# Recognition of a cyanobacterial thioredoxin family protein by an antibody Fv

The target was a thioredoxin family protein from Cyanobacteriota, or possibly one domain of it. Its binding site combined hydrophobic strand residues, an acidic loop and helix, and basic side chains on the strands and near both termini.

Target sequence: MRQNRLILFSRAGCCLCEGLEARLRKLALEHLTPPLTLSVIDIDGADVTSEENARYSLEIPVLFIELKSPVRRFELPRVSPRLTEEGLLNWLKKNLQEKMERI

Starting heavy and light variable domains: VH: QVQLVQSGAEVKKPGASVKVSCKGSGYTFTKFTMHWVRQAPGQRLEWIGEIDPEDGDAKYNQKFKGRVTLTVDISASTAYMELSSLRSEDTAVYYCARDEIVTNGFIWGQGTLVTVSS VL: DVVMTQSPLSLPVTPGEPASISCRSSQSLLFDDDYSFLNWYLQKPGQSPQLLIYGASNRASGVPDRFSGSGSGTDFTLKISRVEAEDVGVYYCMQNLEYPLTFGQGTKVEIK

Predicted complex (target, then binder):
């Protein structure tokens, strides 16, 4: 079954990245519309091209939504590091709703 | 570095089948959709289909009318495209391609020439 | 199917002169108000296609700034401000918004 994803570009030792990841893992992402599965990608790892690294290595944490069938990905705005878990959930719901209304 | 290495050129007779392989390396094979695209001489690029390696779910261009089968061998990090009931108009270069997150574009293999002649 | 139509199909150019290639889709490629699922590829002689432009207007890494893309929705343009000998090949637009994924006919750019 193809699953829509919330992709996080991250790096070990990036405090903002690790904090955002921890907050995201506490959220019930599967209850969003559409449901999402968190996928964390190391910006310095094997799954990132050198071009992607050059573009985003100094901007992490960065979030993308990945919709399936066909695969379509779009970048979300940069999230405030000051958001609480509830604030982050509401921010995600708002951004998803805006994108989904346009398709 | 992401690399997609395809099997070598093939010469086939009409009515036969061909199976082209595409070995992906330098990335997590199961995280990215593998596409297949062909280009007949002097013609446009034509999307054949795609496969999600994680669960083997494939989507096909209806134009091929069930003549194409896409599969993967996860343990070998290899995707396969099999085209059956070959015709002379199936003579083309066949490419595998991996999707890319930031661009929504393709990273292409080197291509495999399949020649169908009597 | 989303039909992608390129113009011109053949584009002989003199080095140093500009070139412009049009791509029109039969349906809107906008996913939202901001992003069109339209990529441009260059296929140099004897090579696999290479990504030039993604999302209608974003240059891929390593692509010279003489290449630019514009347009939204159904009408798109690729421009080369000053054509160089290394720019010869066939240029394709591609949509990846809907199945089947489709390409334009290609525009062959060559030096006259």
């Amino acid at each position: 079954m193809r699953q829509n994803r919330l992709i996080l570009f991250s790096r070990a030792g990036c405090c903002l990245c690790e904090g955002l990841e921890a907050r995201l893992r506490k959220l019930a992402l599967e209850h969003l519309t559409p449901p999402l599965t968190l996928s964390v990608i190391d910006i310095d790892g094997a799954d990132v091209t050198s071009e992607e690294n050059a573009r985003y290595s100094l901007e992490i944490p960065v979030l993308f939504i990945e919709l399936k069938s066909p695969v379509r990905r779009f970048e979300l705005p940069r999230v405030s590091p000051r958001l609480t878990e509830e604030g982050l959930l509401n921010w995600l719901k708002k951004n998803l709703q805006e994108k989904m209304e346009r398709i | 570095q992401v690399q997609l290495v395809q099997s070598g050129a093939e010469v086939k007779k009409p009515g036969a089948s061909v199976k082209v392989s595409c070995k992906g390396s330098g990335y997590t094979f199961t995280k990215f959709t593998m596409h297949w695209v062909r280009q007949a001489p002097g013609q446009r690029l034509e999307w054949i289909g795609e496969i999600d390696p994680e669960d083997g779910d494939a989507k096909y261009n209806q134009k091929f009318k069930g003549r194409v089968t896409l599969t993967v061998d996860i343990s070998a990090s290899t995707a396969y495209m099999e085209l059956s009931s070959l015709r002379s108009e199936d003579t083309a270069v066949y490419y595998c391609a991996r999707d890319e997150i930031v661009t929504n574009g393709f990273i292409w293999g080197q291509g495999t020439l399949v020649t169908v002649s009597s | 199917d989303v039909v992608m139509t390129q113009s011109p199909l053949s584009l002989p150019v003199t080095p140093g002169e500009p070139a412009s290639i049009s791509c029109r889709s039969s349906q809107s490629l906008l996913f939202d108000d901001d992003y069109s699922f339209l990529n441009w590829y260059l296929q140099k002689p004897g090579q696999s296609p290479q990504l030039l432009i993604y999302g209608a207007s974003n240059r891929a890494s390593g692509v010279p700034d003489r290449f630019s893309g514009s347009g939204s929705g159904t009408d798109f343009t690729l421009k080369i401000s000053r054509v160089e000998a290394e720019d010869v090949g066939v240029y394709y637009c591609m949509q990846n918004l809907e199945y089947p994924l489709t390409f334009g006919q290609g525009t062959k750019v060559e030096i006259k």

All structures, and all verdicts on whether a change strengthened, weakened or maintained binding, came from computation rather than measurement. Binder residues are labelled heavy or light and numbered sequentially along each chain.

In the starting model, CDR-H3 placed heavy I101 and V102 against target F9. CDR-H1 met target D47, CDR-H2 gathered around target R2, and CDR-L1 reached target F74, K99 and R102. Each trial was built on, and compared with, the best design so far, called the incumbent.

## 1. Heavy T33→D + light A60→R

With heavy T33→D + light A60→R, predicted affinity was higher. In CDR-H1, the threonine had only grazed target V71, whereas aspartate formed a salt bridge with target K68. In CDR-L2, the alanine had lacked a steady partner, whereas the longer arginine reached target E51. Elsewhere, heavy K59 lost its packing against target R2, and light Y99 its hydrogen bond to it.

Each change put a charge near an opposite one, a plausible source of the gain, although their shares could not be separated. Both were carried forward.

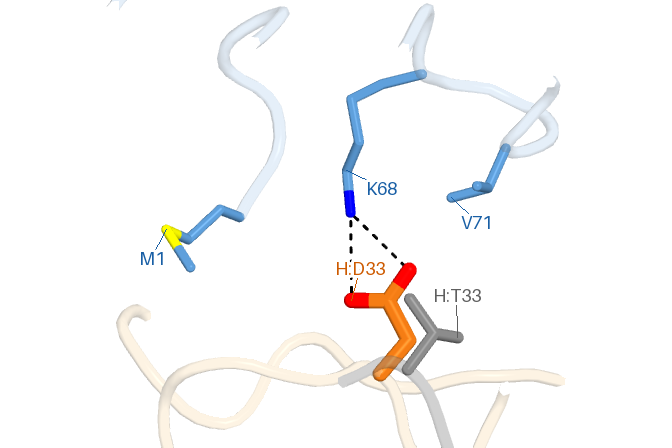
Heavy T33→D beside target M1, K68 and V71, with the old side chain gray, the new one orange and target residues blue. In every panel, a dashed line is a polar contact in that particular model; the text counts only contacts that most of the models share.

## 2. Light R60→A + light Y99→L

Light R60→A + light Y99→L underperformed the incumbent in silico and was discarded. Restoring alanine left only a marginal contact with target E51, and light Y54 lost its hydrogen bond to target R55. In CDR-L3, leucine lay against target S69 and P70 as tyrosine had. Removing a positive charge beside the acidic helix may have mattered, but a cost from losing the aromatic ring could not be excluded.

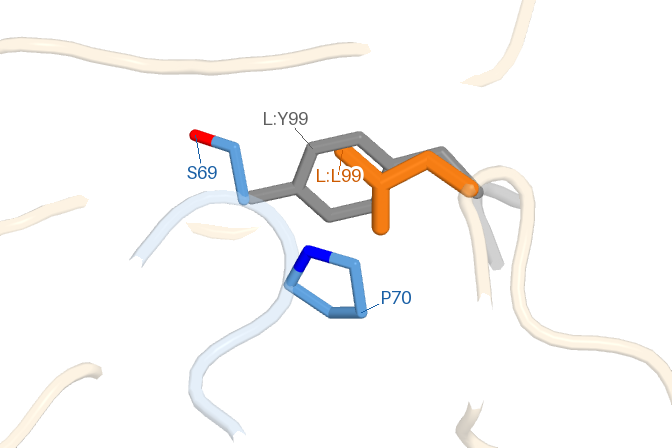
Light Y99→L with target S69 and P70.

## 3. Heavy F32→Y + light R60→A

The design carrying heavy F32→Y + light R60→A was predicted to bind far more weakly. In CDR-H1, tyrosine rested on target D47, as phenylalanine had. The alanine again gave up close contact with target E51, and light Y54 lost a hydrogen bond to that glutamate. The visible losses thus lay on the light chain, but this trial alone could not apportion the penalty. Neither change was kept.

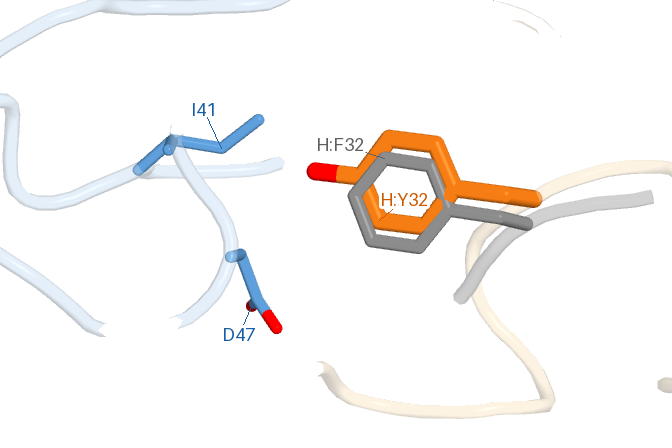
Heavy F32→Y with target I41 and D47.

## 4. Light D32→S + light R60→A

Predicted affinity was lower after light D32→S + light R60→A, so the incumbent stood. The CDR-L1 aspartate had formed a salt bridge with target K99, while the neutral serine merely brushed target K99 and R102. The alanine had no steady contact to replace that of arginine with target E51. Both changes removed a complementary charge, and either or both could have caused the decline.

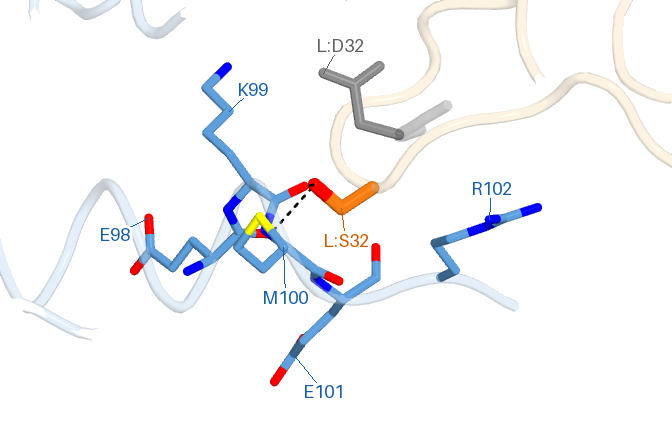
Light D32→S with target residues E98 to R102, including K99.

## 5. Light L97→S

Light L97→S left predicted affinity about the same and was not adopted. Leucine and serine alike made only glancing contact with target P70 and R72. Since a hydrophobic side chain could give way to a small polar one, this CDR-L3 position probably contributed little.

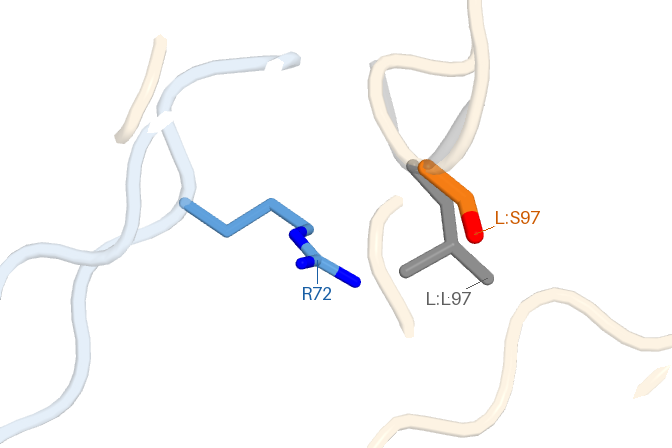
Light L97→S with target R72.

## 6. Heavy F32→Y

On its own, heavy F32→Y underperformed in silico and was set aside. Both rings lay against target D47, so the contacts did not explain the result. One possibility was that the added hydroxyl shed water without finding a partner. The decline was smaller than in trial 3, suggesting that the loss of light R60 had carried an additional cost there.

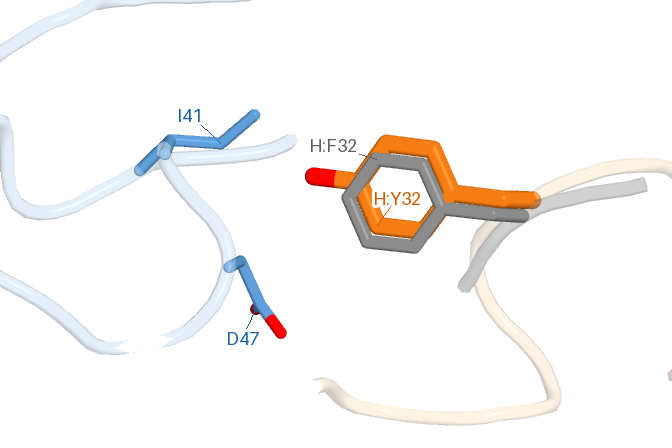
Heavy F32→Y beside target I41 and D47.

## 7. Heavy K59→N

Heavy K59→N performed about as well as the incumbent in silico. The CDR-H2 lysine had skimmed target R2 and S69, and the shorter asparagine had no persistent contact. Elsewhere, light D32 gained a salt bridge with target R102, while light F31 lost its packing against target L67. The lysine appeared dispensable, but the change offered no advantage and was not retained.

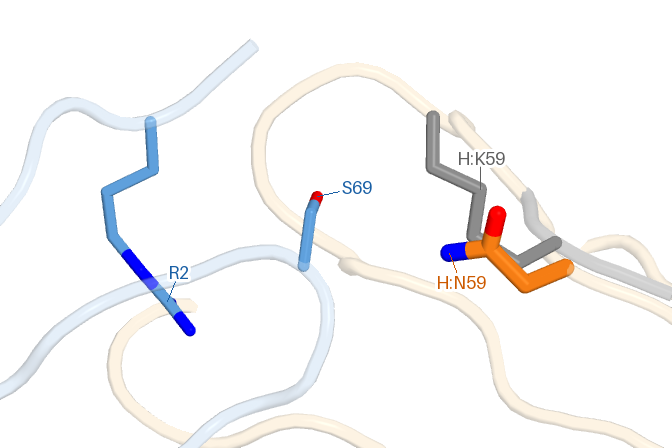
Heavy K59→N with target R2 and S69.

## 8. Light F37→E

With light F37→E, the design was predicted to bind more tightly and became the incumbent. This CDR-L1 residue lay against target R72 both before and after. A carboxylate probably suited the basic surroundings better than a ring, although no salt bridge appeared.

The heavy chain also adjusted, which may have contributed. Heavy K31 gained a hydrogen bond to the backbone of target V40, and heavy N104 exchanged its contacts with target R73 for a hydrogen bond to the backbone of target V71.

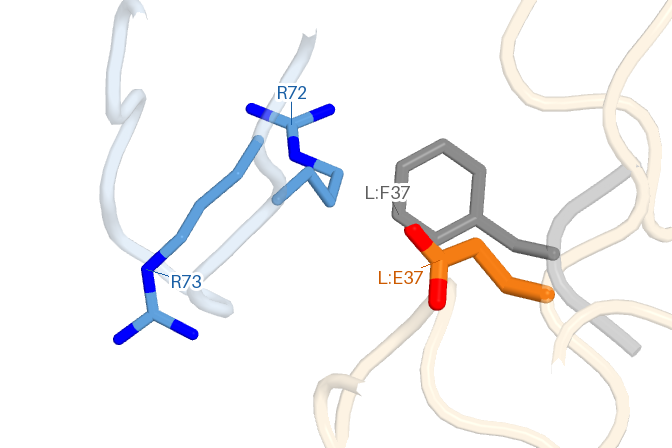
Light F37→E with target R72 and R73.

## 9. Heavy I107→L

After heavy I107→L, predicted affinity was essentially unchanged, and isoleucine stayed. Both isomers made only faint contact with target T49 from the end of CDR-H3. Moving the branch point preserved size and hydrophobicity, and this peripheral position seemed indifferent to the difference in shape.

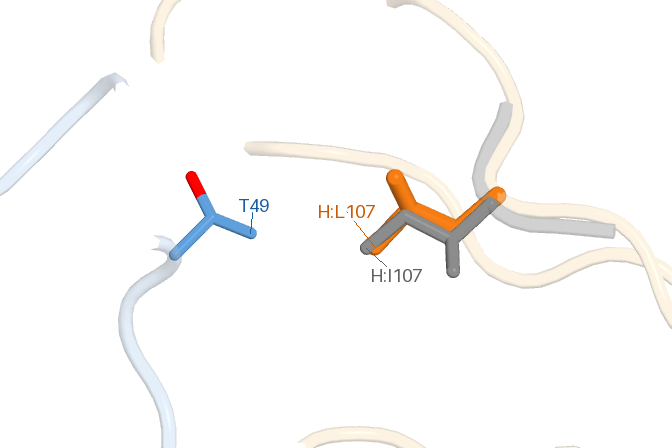
Heavy I107→L with target T49.

## 10. Heavy I101→D

Heavy I101→D gave far lower predicted affinity and was rejected. The CDR-H3 isoleucine had nestled against target I7, F9 and R73, with backbone hydrogen bonds to target E52 and R73. The variant could not be placed reliably on the target, so its contacts were unknown. Most likely, aspartate both sacrificed nonpolar packing and brought a strongly hydrated charge to a hydrophobic patch near target E52.

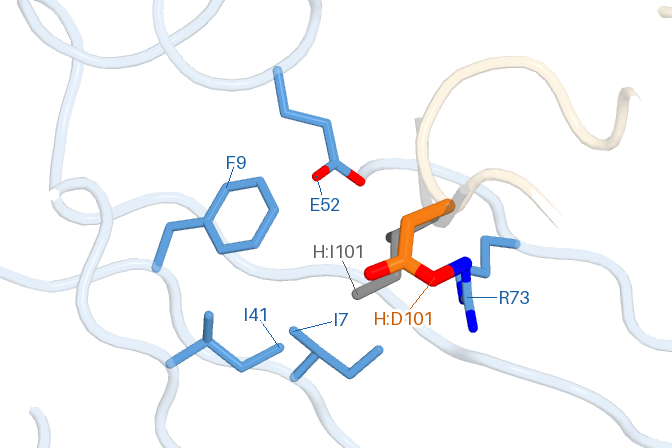
Heavy I101→D with target I7, F9, I41, E52 and R73.

## 11. Light E98→L

Light E98→L made no appreciable difference to predicted binding, and the incumbent remained. Glutamate and leucine each scarcely reached target P70 from CDR-L3. Added hydrophobicity presumably earned nothing because there was so little target surface within reach to bury.

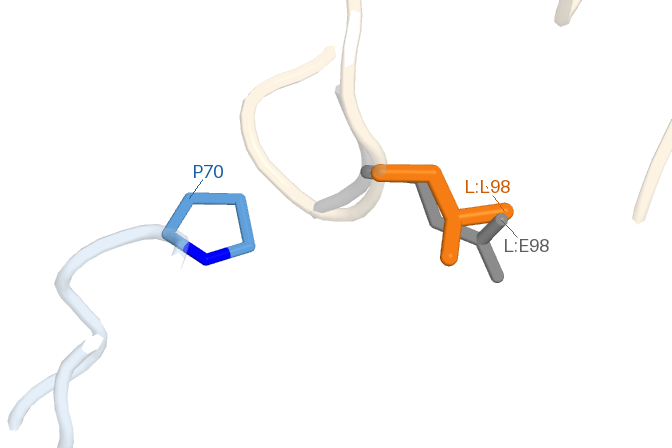
Light E98→L with target P70.

## 12. Heavy I101→D + light F31→I

Heavy I101→D + light F31→I underperformed by a wide margin in silico, and neither change was kept. Besides the isoleucine beside target F9, this pair removed a CDR-L1 ring that had contacted target L67, R72, F74 and I103. Again, no trustworthy model of the complex emerged. Because heavy I101→D alone had produced a large predicted loss, the trial revealed little about isoleucine at light position 31.

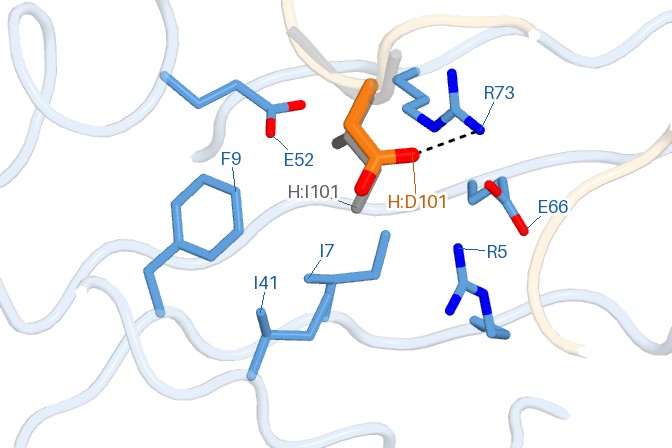
Heavy I101→D amid target residues including I7, F9, E52 and R73.

## 13. Heavy N104→P + light F31→M

The combination heavy N104→P + light F31→M was predicted to bind much more weakly and was dropped. Proline, which cannot donate a hydrogen bond, lost the asparagine's link to the backbone of target V71. Methionine kept the ring's contacts with target R72, F74 and I103, but not L67.

Heavy E100 also lost its hold on target T49 and its packing against target E52, although heavy I101 gained contact with target I41, and light D32 with target R102. Proline may have distorted CDR-H3, but neither change was tested alone.

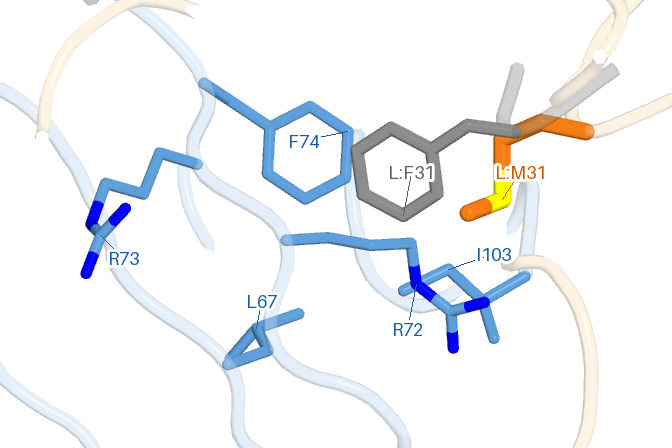
Light F31→M with target L67, R72, R73, F74 and I103.

## 14. Heavy T28→H + heavy D33→E

Heavy T28→H + heavy D33→E outperformed the incumbent in silico, and both CDR-H1 changes were carried forward. Histidine preserved the threonine's backbone and side-chain hydrogen bonds to target D47 and added packing against it. Heavy D33 had by then paired with target R2 rather than K68, and the longer glutamate maintained that salt bridge.

Target R2 also gained packing from heavy E50, along with a salt bridge and a backbone hydrogen bond from heavy D57. A closer fit around either target residue could have accounted for the improvement.

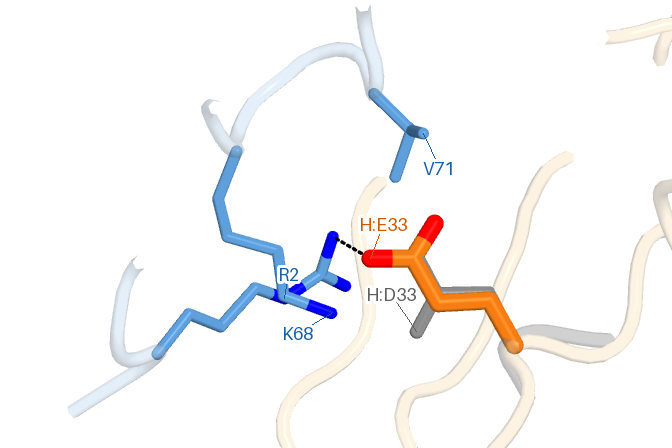
Heavy D33→E with target R2, K68 and V71.

## 15. Heavy K31→W + heavy D52→W

With heavy K31→W + heavy D52→W, predicted affinity stayed roughly level, and the incumbent was retained. In CDR-H1, tryptophan kept the backbone hydrogen bond to target R5. It replaced the lysine's salt bridge with target D47 and hydrogen bond to target V40 with packing against target I41 and D47.

In CDR-H2, tryptophan lay against target R2 as aspartate had, but that arginine lost its contacts with heavy E50 and its backbone hydrogen bond with heavy D57. New packing may have offset the lost polar interactions.

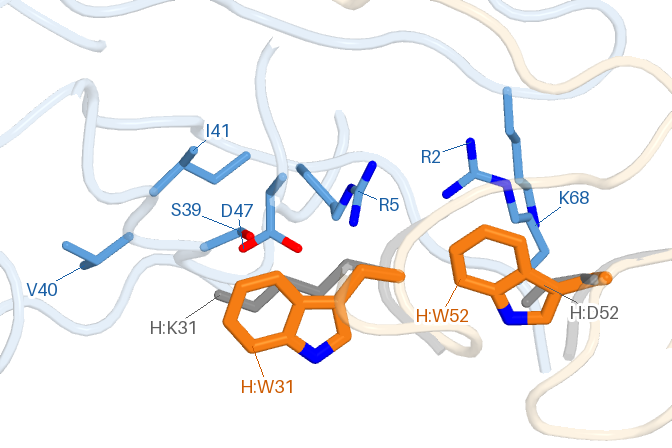
Heavy K31→W + heavy D52→W with target residues including R2, R5, V40, I41 and D47.

## The resulting design

The best design came from trial 14 and was predicted to bind far more tightly than the start, with a confidently modelled interface. Its net changes were heavy T28→H + heavy T33→E + light F37→E + light A60→R.

Final sequences: VH: QVQLVQSGAEVKKPGASVKVSCKGSGYHFTKFEMHWVRQAPGQRLEWIGEIDPEDGDAKYNQKFKGRVTLTVDISASTAYMELSSLRSEDTAVYYCARDEIVTNGFIWGQGTLVTVSS VL: DVVMTQSPLSLPVTPGEPASISCRSSQSLLFDDDYSELNWYLQKPGQSPQLLIYGASNRRSGVPDRFSGSGSGTDFTLKISRVEAEDVGVYYCMQNLEYPLTFGQGTKVEIK

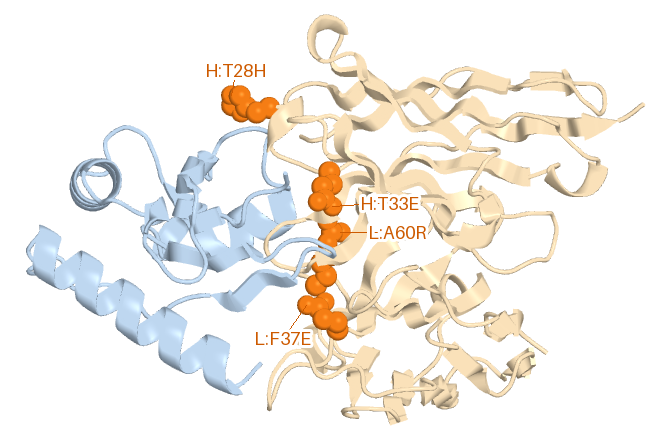
The final complex, with the target pale blue, the binder pale orange and side chains that differ from the start as orange spheres.

## What the target wanted from a binder

The predictions favored a nonpolar CDR-H3 center, with heavy I101 against target F9 and I41. Heavy V102 and light F31 supplied further hydrophobic contacts, although neither was probed alone.

Around this center, the favored designs matched the local charge. Acidic heavy E33, E50 and D57 surrounded target R2, and heavy D99 paired with target R73. Light D32, D33 and D34 faced target K99 and R102, light E37 lay against target R72, and basic light R60 formed a salt bridge with target E51. Target D47 was met by hydrogen bonds from heavy H28, the charge of heavy K31 and the ring of heavy F32.

The predictions argued against aspartate at heavy position 101 and tyrosine at heavy position 32. Less directly, they disfavored combinations that removed the charge of light R60 or D32, or that paired proline at heavy position 104 with methionine at light position 31. Single changes at the fringe that gave the altered residue no new contact left predicted affinity about where it was.